Q: How can a binder grip exposed strands where greasy side chains lie among polar groups that need hydrogen bonds? The target is a Nitrososphaeria pyridoxamine 5'-phosphate oxidase N-terminal domain-containing protein.

Target: MRIPDTIKDFINTQGIFVVGTVSGTTIANVSPRIFFKVEENVIYWLDFFKHKSYKNFQINSWVTVAVFNKDDLEGYQLRGNVRFITDEPIRTEIKESIIKNILQKNSSPKIKSLSEKESTVIQFEPSVCYSLNPEQYSDLSIGSDIDSTFFYNN

Starting 88-residue minibinder: GISEEALEKFISFANSFINQLLENGQEGEAREVAADAATAMAFLIDSDEDVLEEVDFYFTDDNEENIERFEAIMKKVYAERGMEYVRH

Backbone model:
Amino acid sequence: MRIPDTIKDFINTQGIFVVGTVSGTTIANVSPRIFFKVEENVIYWLDFFKHKSYKNFQINSWVTVAVFNKDDLEGYQLRGNVRFITDEPIRTEIKESIIKNILQKNSSPKIKSLSEKESTVIQFEPSVCYSLNPEQYSDLSIGSDIDSTFFYNN
Amino acid sequence: GISEEALEKFISFANSFINQLLENGQEGEAREVAADAATAMAFLIDSDEDVLEEVDFYFTDDNEENIERFEAIMKKVYAERGMEYVRH
């Protein structure tokens, strides 16, 4: 699914989003991400971990990406599939691009130190997007398909 | 803002609950809890106050008690945003 330009700009402006997973092999089912790059159809991010077996695995699982801004009362929930990017040189090129971009915005010693640790490149391909705007959310279940004119008015 | 300690406790609690649901064969429920928890964390990261400061994150062997605790947390977090949390 193509990610609308408004949503891409929103995610880039927020600089942080939360990933929710259900993989039994993943230690961090719910955690924030700041090392990422938003492309037209995908979001790449870095997962930092030490477990040796991860370098040989590809995880293809359904996950949720959530991002919200309280000042604008605007937010989005994207759901889709993830996979590991393991092929070189593309994995290294993506990783270096992500690190370069974040260090230009935030060069604190903590961020620089984290950027030097071993990490995995994750590709997320969204399939559906929901609004987290409270005015659009008021009549629907939380974290599910909220009041979308596309789905409910027809 | 939310304290680092409270955020880490929320992460640990949500992970334990999701994994418990998976172990029980409740994958659909686990996916919805993961989506809800990710959304709640996005709210918490952006919060002006530590809405979880007084919340006791205590994982037990009683799945129903863990569900009730999770829902109490979600209700509190969503109310901060003018939203109502509803059980799936």

A: The binder lays helix 2 across the strands, with helix 1 alongside. Every structure and binding effect here comes from computation, not experiment.

Q: Step 1 makes the binder mutations G28E, M41L and M83Y. M41 touches target V18, V30 and S31, and M83 touches target Y137. How does the variant fare?

A: Worse, by prediction, so the start remains the current lead. L41 loses target V30, while Y83 hydrogen-bonds to the backbone of target L132. These mixed changes leave the drop unexplained.

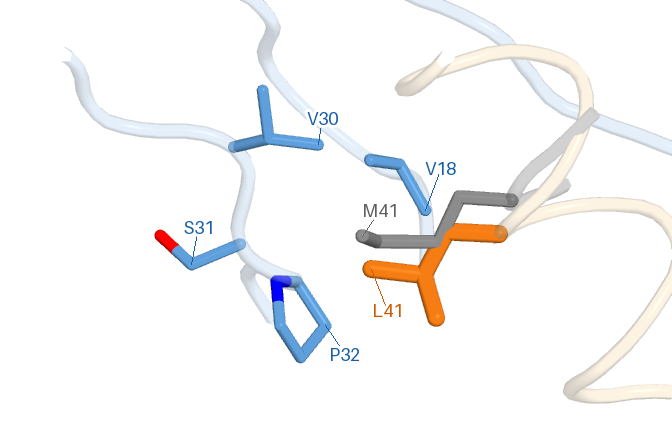
M41L near target V18, V30 and S31, with the old side chain gray, the new orange and the target blue. Dashes in these pictures mark polar contacts in a single prediction; only those that persist from model to model count as bonds in the text.

Q: Step 2 is I11L, I18V, M41N and I45Y. I18 meets target V22 and N29, and I45 meets target I16. Is this predicted to bind better?

A: No, far worse, with no reliable pose. Polarity at 41 or bulk at 45 may disrupt the hydrophobic face.

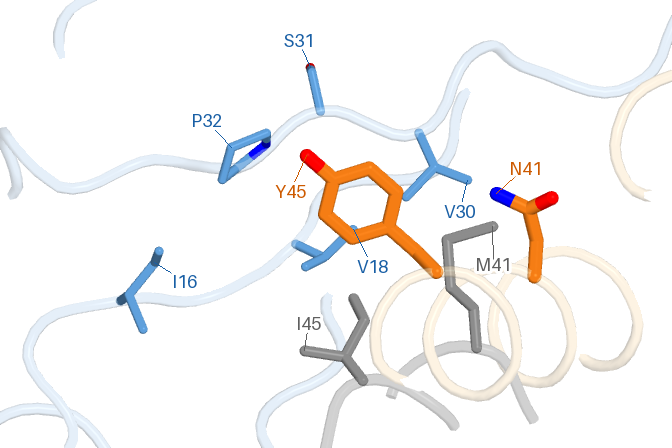
M41N and I45Y near target I16, V18 and V30.

Q: In helix 1, N15 hydrogen-bonds to the target backbone at N29 and V30. If I introduce N15R, I45V, Y85E and V86I, does binding go down?

A: Yes, predicted binding drops sharply, and placement becomes uncertain. Arginine may be too long to preserve those bonds, though its effect isn't isolated.

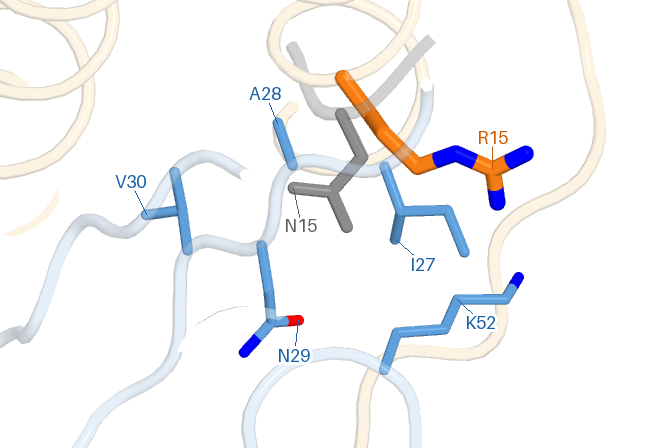
N15R near target A28, N29 and V30.

Q: Step 4 is I18L, E29L, D46A and R81Y. D46 contacts target N69 and K70, and R81, in helix 3, touches target F68. What is expected?

A: Likely improved binding, making this the current lead. L18 meets target A28, A46 meets F68, and Y81 spans F68, K70 and L73. Broader nonpolar packing may outweigh D46's lost hydrogen bond to the K70 backbone.

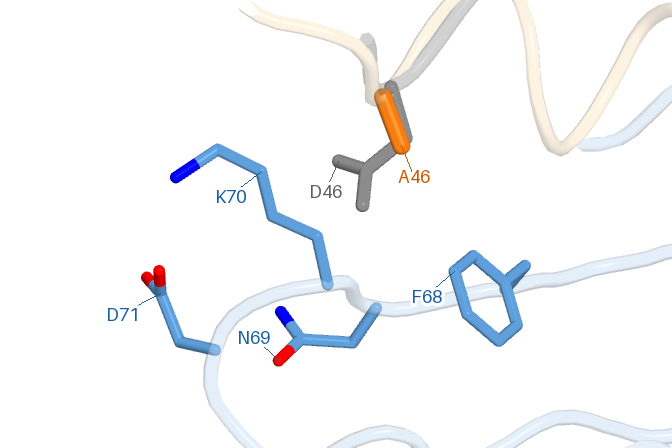
D46A near target F68, N69 and K70.

Q: A34 sits against target G20. Is binding diminished by E27L, A34K and Y85V?

A: Yes, greatly, in the model. K34 reaches target G20, T21 and V22, but binder A35 leaves target T64. Lysine probably prevents the helix from seating closely.

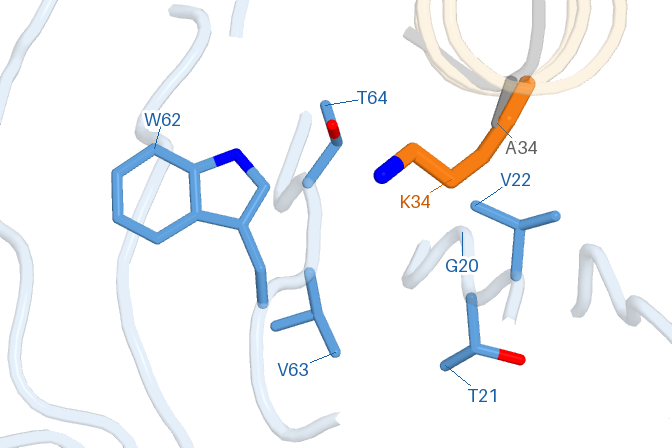
A34K near target G20, V22 and T64.

Q: L18 rests on target A28, and H88 grazes target G143. After L18P, R87P and H88E, does the binder hold more or less avidly?

A: Much less avidly, the prediction suggests. P18 still meets A28, but the binder shifts and its Y81 loses target L73. Proline plausibly distorts helix 1.

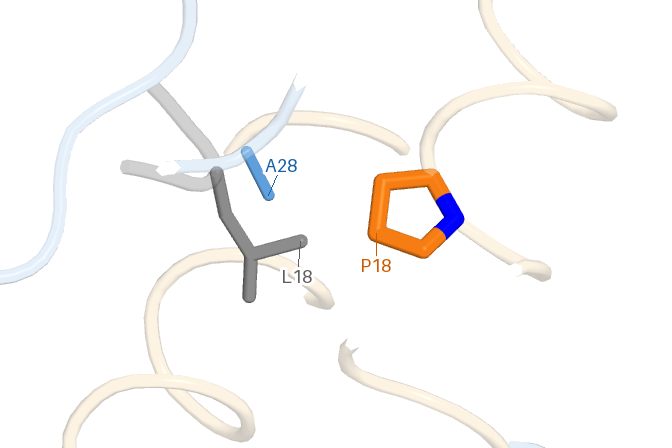
L18P near target A28, with the old binder superimposed on the new pose.

Q: A38 touches target V18, and E84 brushes target Y137. How do A38Q and E84I fare against the current lead?

A: Far worse, as modelled. Q38 hydrogen-bonds to target V18, T64 and Q77, yet binder T39 loses target Q77 and L132, and A35 loses T64. Glutamine seems to gain its bonds at its neighbors' expense.

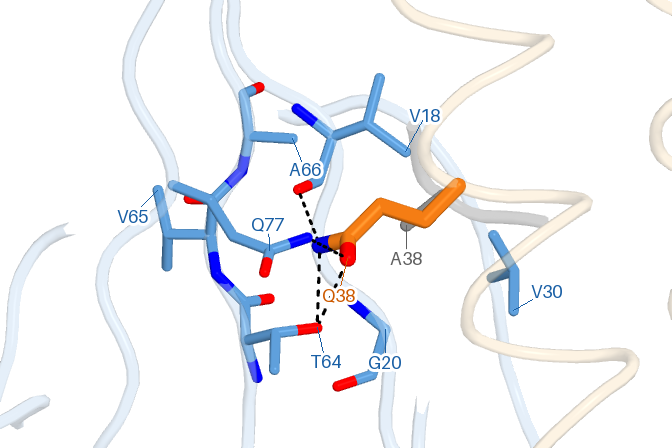
A38Q near target V18, T64 and Q77.

Q: Step 8 is I11V, A35K, A42L and E84F. A35 lies on target T64, and A42 on target A66 and V67. Is this the better binder?

A: No, it is predicted far worse and finds no convincing pose. Enlarging either alanine could push helix 2 off the strands.

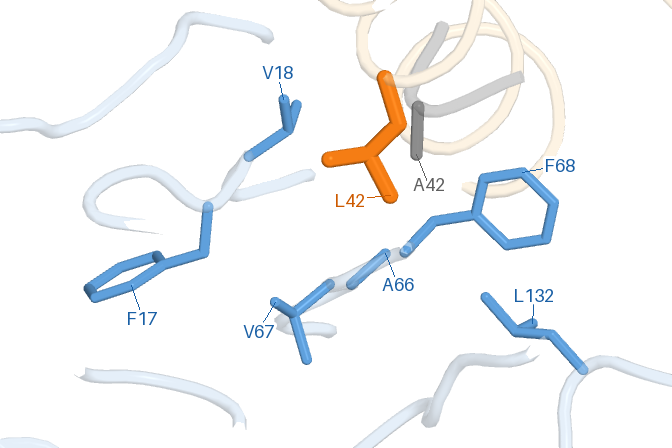
A42L near target A66, V67 and F68.

Q: M41 still covers target V18, V30 and S31, and I45 target I16. If I introduce M41L and I45L, does binding fall?

A: No, predicted binding rises, and both join the current lead. L41 keeps V18 and L45 keeps I16. No added contact explains the gain, though leucine generally suits helices. M41L also appears in the unfavorable first step, so its companions seem to matter.

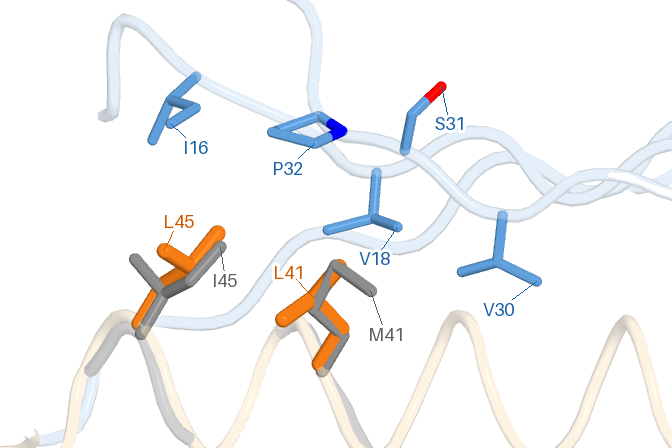
M41L and I45L near target I16 and V18.

Q: N15 bonds to the backbone of target V30, and A30 touches target V22. What is expected from N15I and A30Y?

A: Likely severe impairment, without a dependable pose. Isoleucine's side chain cannot form that bond, and tyrosine may crowd V22; either could be responsible.

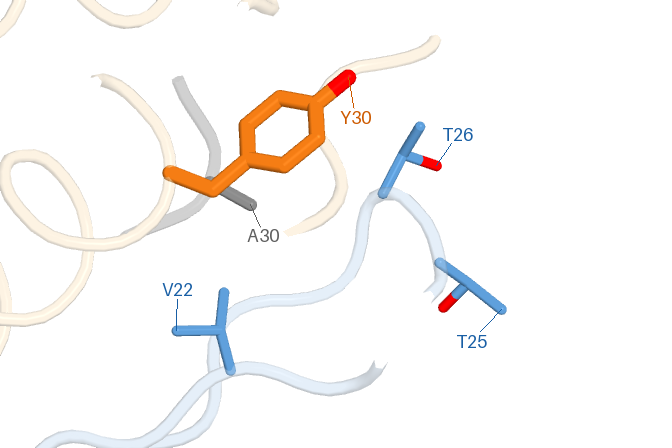
A30Y near target V22, T25 and T26.

Q: L22 touches target I27 and A28, R31 target V22 and W62, and L41 target V18. Do L22E, R31P, L41K and Y85F diminish binding?

A: Yes, the computed loss is large and the pose unresolved. Burying charges and putting proline in helix 2 are both plausible causes.

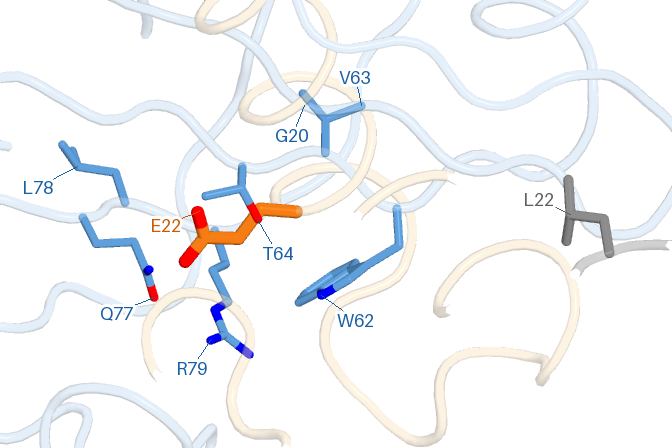
L22E, with the variant superimposed on the earlier pose and target W62, T64 and R79 drawn.

Q: N19 touches target I27 and bonds to the backbone of target A28, while L45 meets target I16. After N19Y and L45Y, is binding more or less avid?

A: Less avid, by prediction. Y19 loses the bond and only skims the surface, while Y45 trades I16 for target V18 and P32. The rings may fit these places poorly.

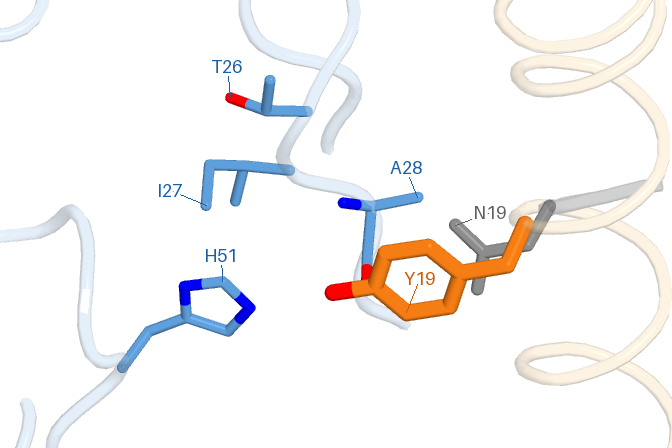
N19Y near target T26, I27 and A28.

Q: Step 13 is K9A, E27V and M83Y. K9 has no lasting contact, E27 grazes target V22 and G24, and M83 touches target P134 and Y137. How does it fare?

A: Better in the model, becoming the current lead. V27 meets target T25. From its loop, Y83 bonds to the backbone of target L132 and lies against P134 and I142. That combination of ring and hydroxyl may help, although the same bond forms in step 1 without a net gain.

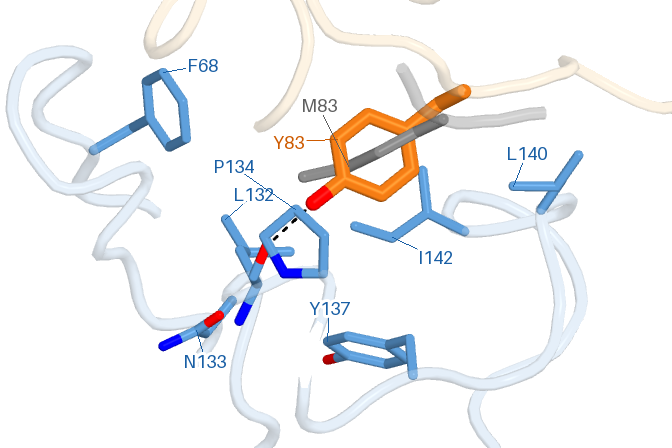
M83Y near target L132, P134 and I142.

Q: L22 now spans target T25 through A28, while I11 and E84 make only glancing contacts. Are I11V, L22S and E84L predicted to improve binding?

A: No, it is predicted far worse, with no trustworthy placement. Serine is probably too small and polar to replace leucine's packing.

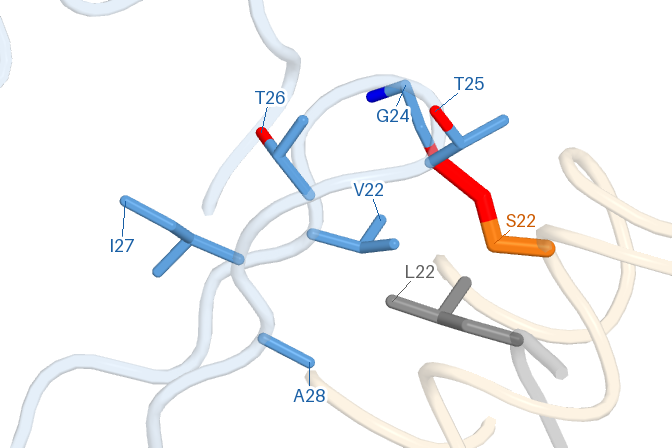
L22S near target T25, T26, I27 and A28.

Q: A37 touches target V30, and Y81 covers target F68, K70 and L73. If I introduce A37W and Y81V, does binding go down?

A: Yes, modelled binding drops steeply. V81 retains only F68, W37 hardly meets V30, and binder A34 leaves target G20. Both lost coverage and crowding could contribute.

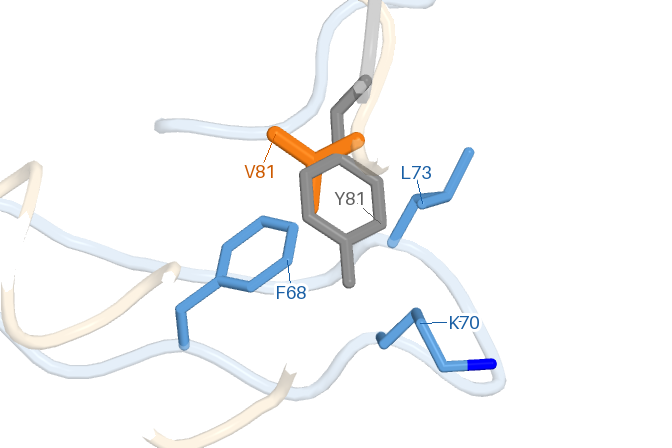
Y81V near target F68, K70 and L73.

Q: Neither S16 nor G28 consistently touches the target. What is expected from S16N and G28E?

A: Likely comparable binding, so the current lead stays. Neither replacement engages the target, which presumably explains the tolerance.

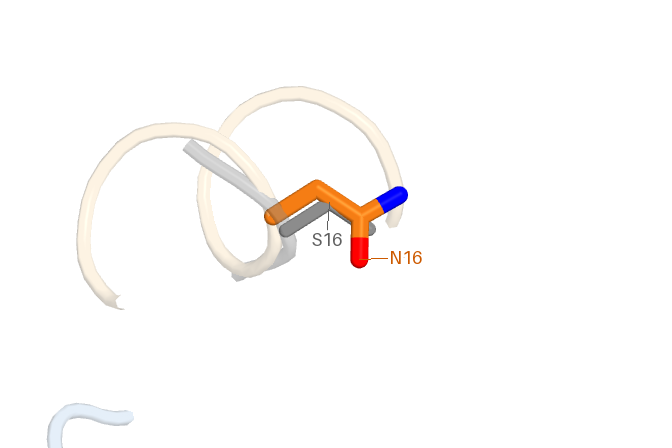
S16N, with no target residue close enough to draw.

Q: Which design comes out best overall?

A: The one from step 13, predicted to bind far better than the start, with a confidently modelled interface. It carries K9A, I18L, E27V, E29L, M41L, I45L, D46A, R81Y and M83Y.

Its sequence: GISEEALEAFISFANSFLNQLLENGQVGLAREVAADAATALAFLLASDEDVLEEVDFYFTDDNEENIERFEAIMKKVYAEYGYEYVRH

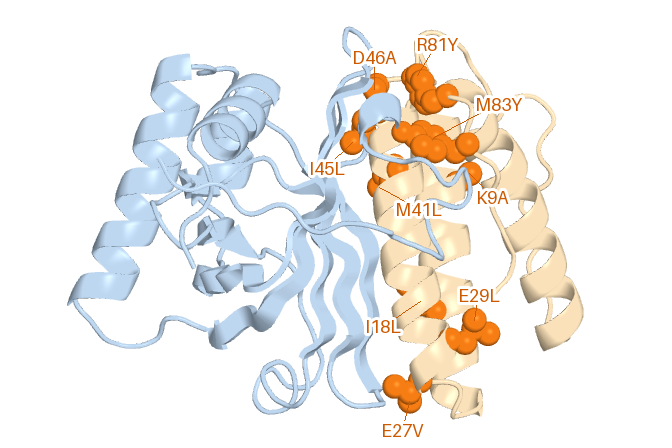
The final complex, with the target pale blue, the binder pale orange and side chains changed from the start as orange spheres.

Q: What does this target want from a binder?

A: The predictions favor a closely seated helix 2, with alanines at binder positions 34, 35, 37, 38 and 42, and leucines at 41 and 45 against target V18 and I16. Around that core they favor nonpolar side chains at 18, 22, 27 and 46, and tyrosines at 81 and 83 reaching toward target F68 and P134. The best design also pairs binder N15 with the target V30 backbone, T39 with target Q77, and D48 with target K70 in a salt bridge, though T39 and D48 are never varied.

They disfavor bulk on the alanine face, polar or charged residues at 22 and 41, prolines within the helices, and replacing N15. Since every step combines mutations, each single-position preference remains an inference.